Side-chain swaps in a minibinder for a staphylococcal aminopeptidase P family protein

The target was an aminopeptidase P family N-terminal domain-containing protein from Staphylococcus.

Target sequence: MKNRLQKIRTLLQDKHLDGLTVLSDFNRRYLSGFTGTSGALIITQDKALLITDFRYTDQAQQQATEFEVILQKGDLFSALTEQFKTLNLQNIGFEGHLVAYDSFLKLNQGRHDLRNL

Starting minibinder: MEEFGLTLAQLLAEDPEEALEDFREEVARTRESGSDEGAEFIAHMAMALLDNSESEEHREEVIRIYRDFLRQ

Backbone model:
């Protein structure tokens, strides 16, 4: 897991990103070891955060030993936005099956998902 | 905006041997836990590696590791 985090941090620097947000179940488990079905990661040069709800905080602390577990208050998107502000992140990467947040909003006026509908 | 896709495991693996060792490690961890959710994760990892491998030797080894995982 430490080696996987270091590779992400190298990629962030190469791409001039302040952080990566991870939403998929596969990548969340691959990068963190957390096997729960809800949550997100934020990875920066000096932070590795796992945001999940009260059902999973103990499991996440046991499994994701390289991550600081943050209790989700409210919905996941609001919790992510709060962390982006707290960490002062400007250039944020997202997983490739999800477009960047701004592009997502443009493509899905009045919806939250990428279009194939 | 940056794309990291479902192939994040291969994007992180800069060396075919490193990618195989990473896969062996995940298989071993999942076998020790014995969970059915882990089996689905291993299947996804195998498919991602096969989809992005350019080496036939590499693909054959991924398949061998995965088949051994299925047999237990």
């Amino acid at each position: 897991m430490k080696n996987r985090l270091q590779k992400i941090r190298t990629l962030l620097q190469d791409k001039h990103l302040d952080g990566l947000t991870v939403l998929s179940d596969f990548n969340r488990r691959y990068l963190s070891g957390f096997t729960g079905t809800s949550g997100a990661l934020i990875i920066t040069q000096d932070k590795a955060l796992l945001i999940t709800d009260f059902r999973y905080t103990d499991q996440a602390q046991q499994q994701a030993t390289e991550f600081e577990v943050i209790l989700q208050k409210g919905d996941l998107f609001s919790a992510l936005t709060e962390q982006f502000k707290t960490l002062n992140l400007q250039n944020i990467g997202f997983e490739g099956h999800l477009v960047a947040y701004d592009s997502f909003l443009k493509l899905n006026q009045g919806r939250h998902d990428l279009r194939n509908l | 905006m940056e794309e990291f896709g479902l192939t994040l495991a291969q994007l992180l693996a800069e060396d075919p041997e490193e990618a195989l060792e990473d896969f062996r490690e995940e298989v071993a961890r999942t076998r020790e836990s014995g969970s059915d959710e882990g089996a689905e994760f291993i299947a996804h990892m195998a498919m991602a590696l096969l989809d992005n491998s350019e080496s036939e030797e590499h693909r054959e080894e991924v398949i061998r590791i995965y088949r051994d995982f299925l047999r237990q």

Every structure and outcome described here is a computed prediction of the interface, not a laboratory measurement.

The first mutant combined F4->L, L6->A and M45->Q, and it scored below the starting design, which remained the reference. In the binder's opening loop, F4 had rested against the target's L11 and L17, while L6 had grazed its H97. M45, on binder helix 3, had lain against the target's F26 and Y30. The mutant could not be placed reliably on the target. Each swap made a side chain smaller or more polar, so lost hydrophobic contact is a plausible cause, though no single swap can be blamed.

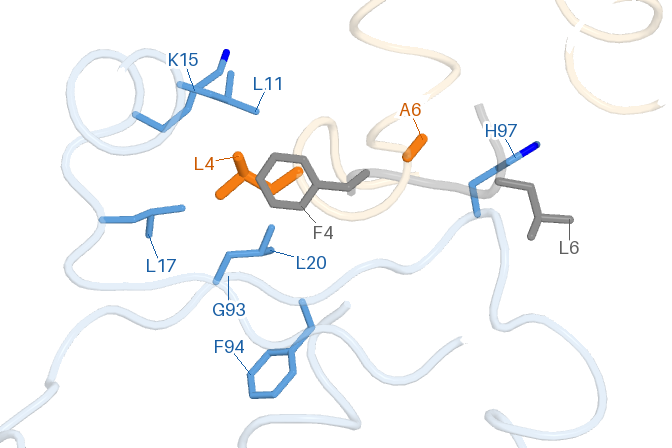
F4->L and L6->A near target residues including L11, L17 and H97, with old side chains in gray, new ones in orange and the target's residues in blue. The close-ups each come from a single predicted structure, whose polar contacts are dashed; only those that persist from model to model count as bonds in the text.

Next came E2->A, A9->Y and D22->F, a set that was disfavored by the calculation. The binder's E2 had only brushed the target's L17, and A9, on helix 1, had sat against the target's Y30. D22, on helix 2, had formed a salt bridge with the target's R4 and had both touched and hydrogen-bonded to Y30. No dependable binding arrangement emerged for the mutant. Phenylalanine cannot make aspartate's polar bonds, and tyrosine may have been too large for the alanine's place, but these effects were not separated.

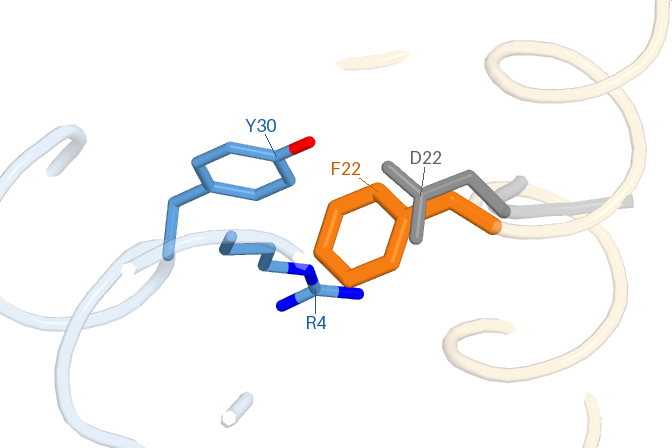
D22->F beside the target's R4 and Y30, with the mutant laid onto the earlier design's pose.

The single swap F41->Y was predicted to stabilize the complex. On binder helix 3, the phenylalanine had nestled against the target's F26, R29 and Y30, and the tyrosine kept the same neighbors. Elsewhere, the binder's T30 gained a hydrogen bond to the target's R29. Tyrosine preserves the aromatic ring and adds a polar tip, which may suit a site bordered by both aromatic rings and an arginine, although no bond from the new hydroxyl was seen. This mutant became the reference.

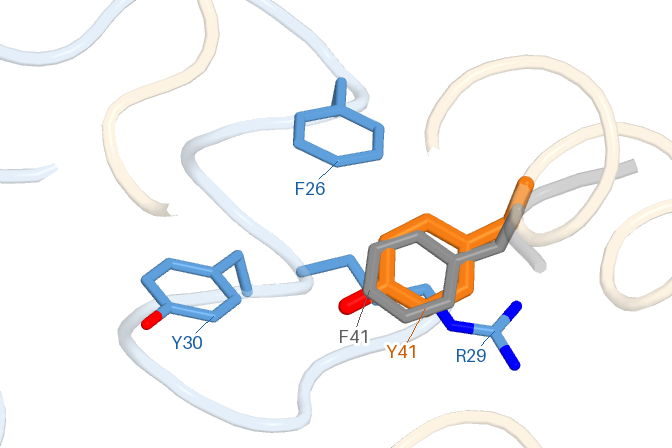
F41->Y with the target's F26, R29 and Y30.

With E14->A, G38->D, A48->I and E61->Q together, the modelled interaction got stronger. Binder positions 14 and 61 had no lasting contact with the target before or after, whereas both swaps on helix 3 made new ones. G38 had scarcely reached the target's R29, but D38 formed a salt bridge with it, and I48 extended to the target's F26 where alanine had fallen short. The binder's L12 also settled against the target's Y30, while the hydrogen bond from binder T30 disappeared. The added charge pair and hydrophobic contact are the likeliest contributors, though neither was tested alone. All four swaps were carried forward.

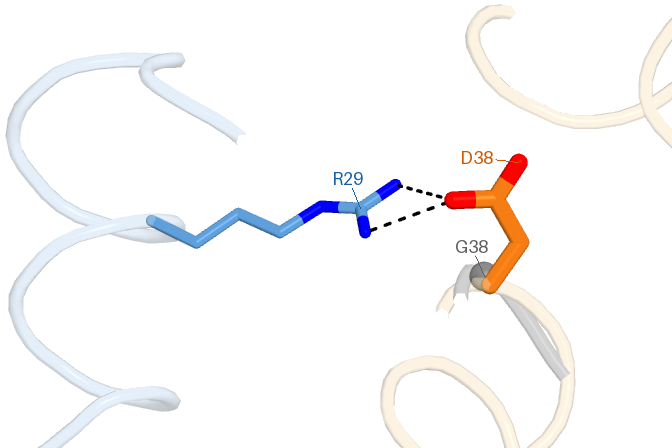
G38->D and the target's R29.

The mutant L6->V scored about level with the reference. In that design, the binder's loop residue L6 touched the target's L11 and L20 and shared a backbone hydrogen bond with its G96. The shorter valine retained only the contact with L20. Since the losses had little effect, this part of the loop probably contributed little to predicted binding. Leucine was kept.

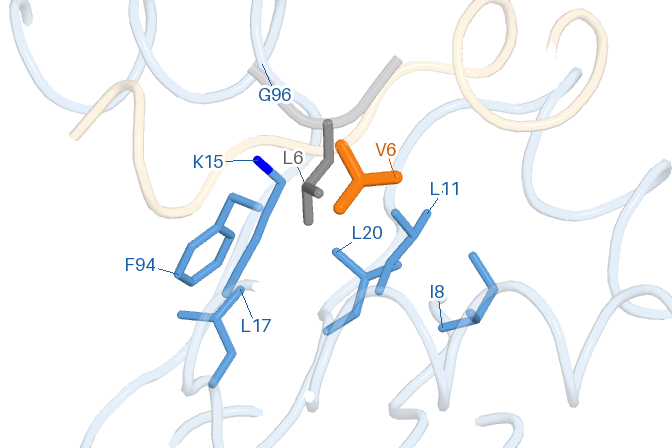
L6->V among target residues including L11, L20 and G96.

Pairing E2->N with I48->L left the modelled interaction essentially unchanged. The binder's E2 had no persistent partner at this stage, and asparagine made only glancing contact with the target's H97. At binder position 48, leucine met the target's F26 just as isoleucine had. The two side chains are equal in size and similarly hydrophobic, so the site appeared indifferent to where the chain branched. Neither swap was adopted.

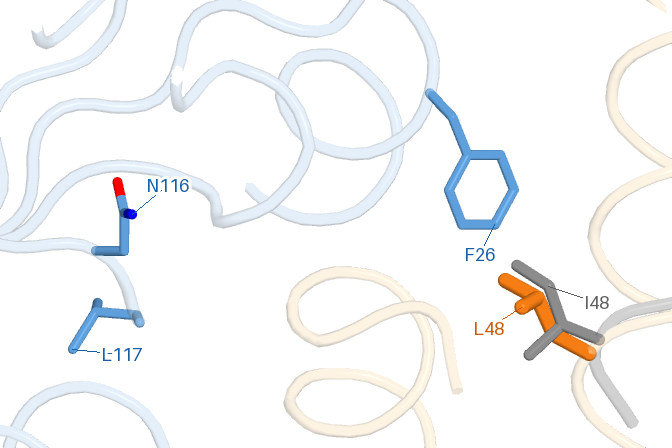
I48->L with the target's F26, N116 and L117.

A mutant carrying E18->S and E26->D, both on binder helix 2, scored above the reference. At position 18, a salt bridge to the target's K7 gave way to a hydrogen bond from serine to the same lysine. At position 26, aspartate preserved the salt bridge that glutamate had made with the target's R4. The binder also shifted on the target. Its F4 came against the target's L17, its L11 met the target's Y30, and D22 gained a hydrogen bond involving the backbone with R4, while binder L8 lost touch with the target's N27. Shorter side chains may have let the helix sit more snugly while still engaging the basic residues. The pair entered the reference together, their separate contributions unknown.

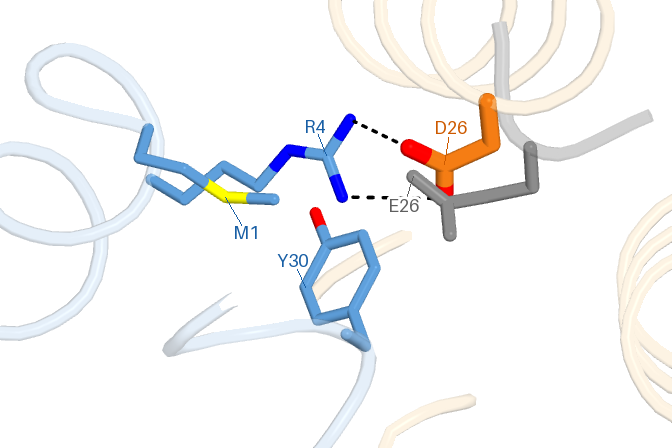
E26->D with the target's M1, R4 and Y30.

The swap D26->N was strongly disfavored by the calculation. The binder's aspartate had been paired with the target's R4, and with asparagine in its place the position of the whole binder became uncertain. Asparagine has nearly the same size and shape and can still form hydrogen bonds, but it carries no charge. Both glutamate and aspartate had supported the salt bridge, so negative charge was probably what this position required. D26 stayed.

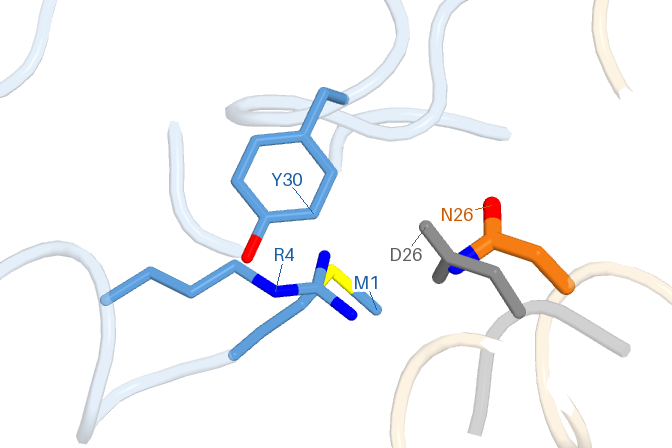
D26->N with the target's M1, R4 and Y30.

On binder helix 1, L8->V was neither favored nor disfavored to any clear degree. Leucine had leaned on the target's F26 and Y30, and valine kept both while also touching N27. A smaller aliphatic group seemed able to cover this aromatic surface, and the added neighbor brought no evident benefit. The reference retained L8.

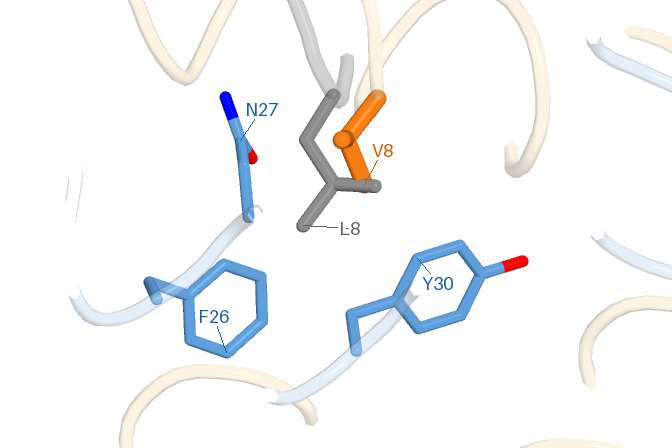
L8->V with the target's F26, N27 and Y30.

The combination of D22->F and R29->I, on binder helix 2, was predicted to destabilize the complex severely. In the reference, D22 formed salt bridges with the target's R4 and K7 and a hydrogen bond with its Y30. Phenylalanine lay against the target's N3, R4 and K7 and kept the backbone hydrogen bond with R4, but lost the salt bridges and all contact with Y30. The binder's R29 had been close to the like-charged R4, and isoleucine removed that proximity without finding a partner. Binder D15 picked up a salt bridge to K7, and binder F4 left the target's L17. Relieving a repulsion should if anything help, so the loss of D22 is the more likely cause. That fits the earlier mutant containing D22->F, although the swap was never made alone. Both changes were discarded.

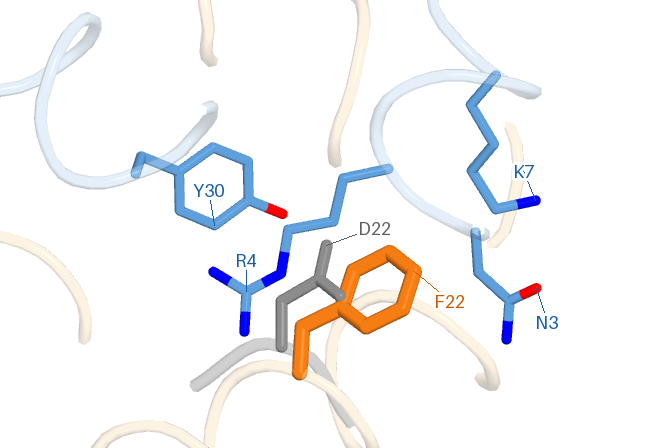
D22->F with the target's N3, R4, K7 and Y30.

With M1->D and Y41->Q, the modelled interaction got much weaker. The binder's M1 had no regular contact with the target, whereas Y41 had been lodged against the target's F26, R29 and Y30. The prediction gave no trustworthy placement for the mutant. Glutamine is flexible and polar and lacks the broad face of a ring, which points to position 41, though an effect of the new N-terminal aspartate could not be excluded. The reference was unchanged.

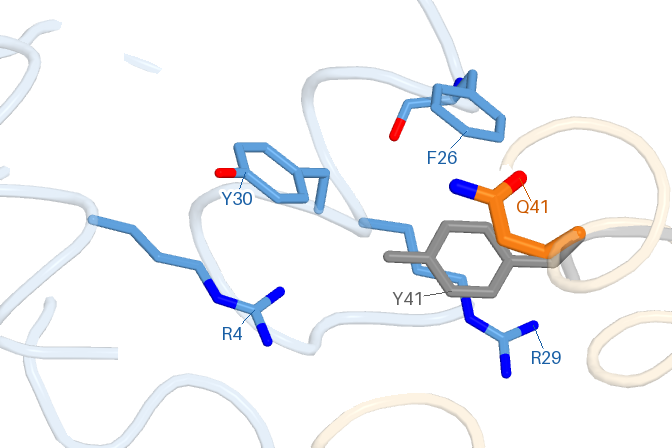
Y41->Q with the target's R4, F26, R29 and Y30, the mutant laid onto the earlier design's pose.

Made on its own, Y41->V scored far below the reference. The tyrosine's contacts with the target's F26, R29 and Y30 again gave way to an ill-defined complex. Valine is hydrophobic, but it is short and fits less readily into a helix. Phenylalanine and tyrosine had both supported a defined interface, and the mutants with glutamine or valine had not, suggesting that this binder position needed a large aromatic ring. Y41 was kept.

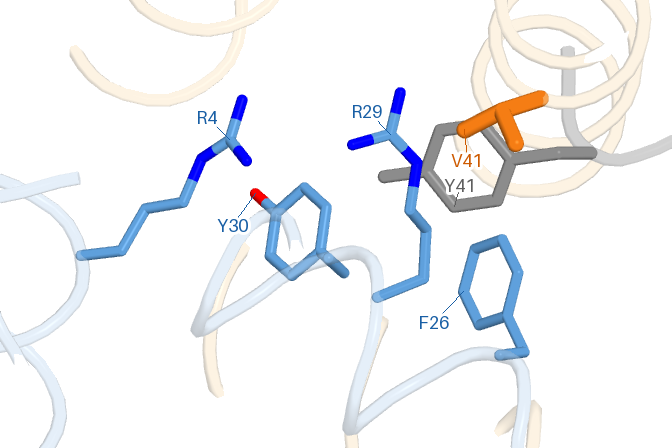
Y41->V with the target's R4, F26, R29 and Y30.

The swap H44->Q, on binder helix 3, was favored by the calculation. Histidine and glutamine both rested against the target's F26, and the only other change was that the binder's F4 lost contact with the target's L17. The contacts do not explain the gain, though they show that a ring was not needed here. Q44 became part of the reference.

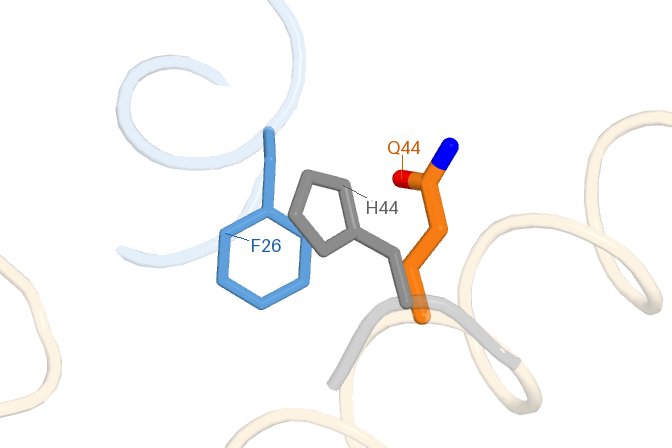
H44->Q beside the target's F26.

At the neighboring binder position, M45->F made no appreciable difference to the predicted stability of the complex. Phenylalanine contacted the target's F26 and Y30, as methionine had. A flexible thioether and a rigid ring apparently covered this hydrophobic patch about equally well, and the reference kept methionine at this step.

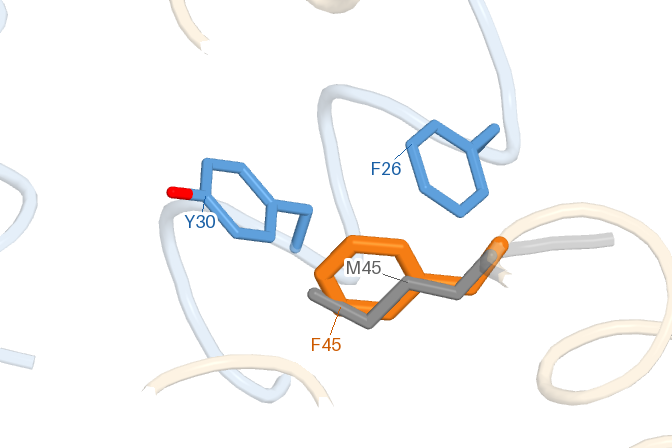
M45->F with the target's F26 and Y30.

A mutant with T7->L, M45->F and R64->E scored above the reference. On binder helix 1, T7 had only skimmed the target's G96, whereas leucine reached the target's I8 and N27, and the binder shifted its seat. F45 again met the target's F26 and Y30, and position 64, on helix 4, stayed clear of the target with either charge. Because M45->F had been neutral alone, the new hydrophobic contact from L7 is the most direct explanation. An indirect effect of the charge reversal, or cooperation among the swaps, remained possible. All three were carried forward.

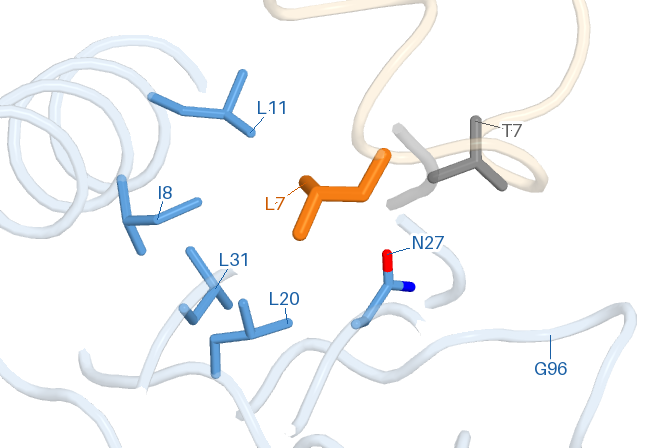
T7->L among target residues including I8, N27 and G96.

The mutant V27->A scored much the same as the reference. Neither valine nor alanine at this position on binder helix 2 made sustained contact with the target, consistent with a side chain lying outside the interface. Valine was retained.

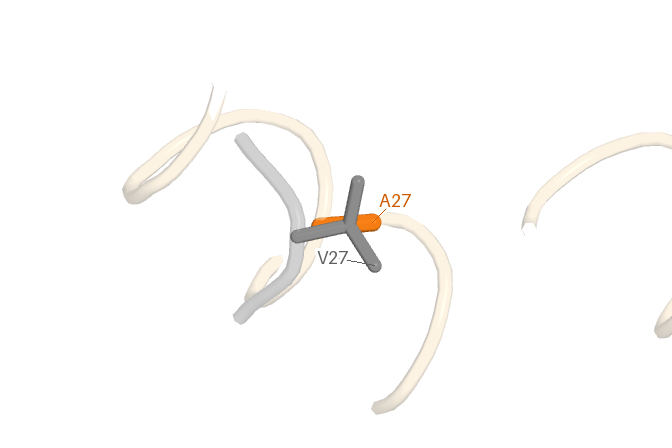
V27->A, with no target residue close enough to be drawn.

The best design overall was therefore the reference established by T7->L, M45->F and R64->E. It also carried E14->A, E18->S, E26->D, G38->D, F41->Y, H44->Q, A48->I and E61->Q. It scored far above the starting design, and its interface was predicted with confidence.

Final minibinder: MEEFGLLLAQLLAADPESALEDFREDVARTRESGSDEDAEYIAQFAMILLDNSESEEHREQVIEIYRDFLRQ

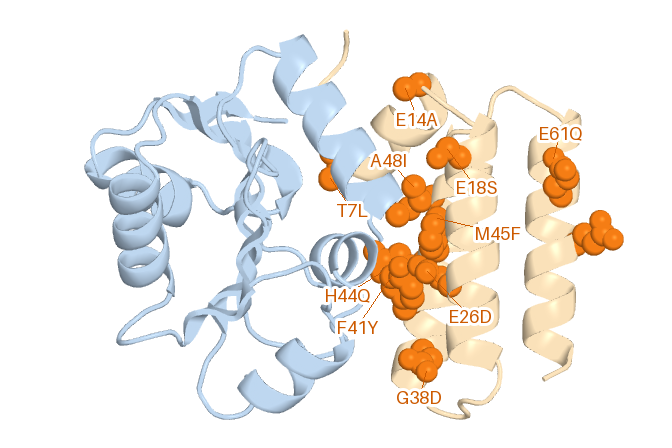
The whole final complex, with the target in pale blue, the binder in pale orange and the side chains that differ from the start as orange spheres.

Taken together, the predictions favored a binder that covered the target's F26 and Y30 with hydrophobic side chains. An aromatic ring at binder position 41 mattered most clearly, with tyrosine preferred to phenylalanine. Around it there was more latitude: leucine or valine at 8, methionine or phenylalanine at 45, and isoleucine or leucine at 48, while glutamine was preferred to histidine at 44. Leucines at binder positions 7 and 11 extended the covered surface to the target's I8.

The predictions also favored acidic side chains facing the target's basic residues. The binder's D22 engaged R4 and K7, E25 and D26 paired with R4, and D38 paired with the target's R29, while a small polar serine at 18 sufficed beside K7. The changes to avoid were neutralizing position 26, replacing the ring at 41 with a small or flexible polar side chain and, on less direct evidence, exchanging the aspartate at 22 for a bulky hydrophobic group.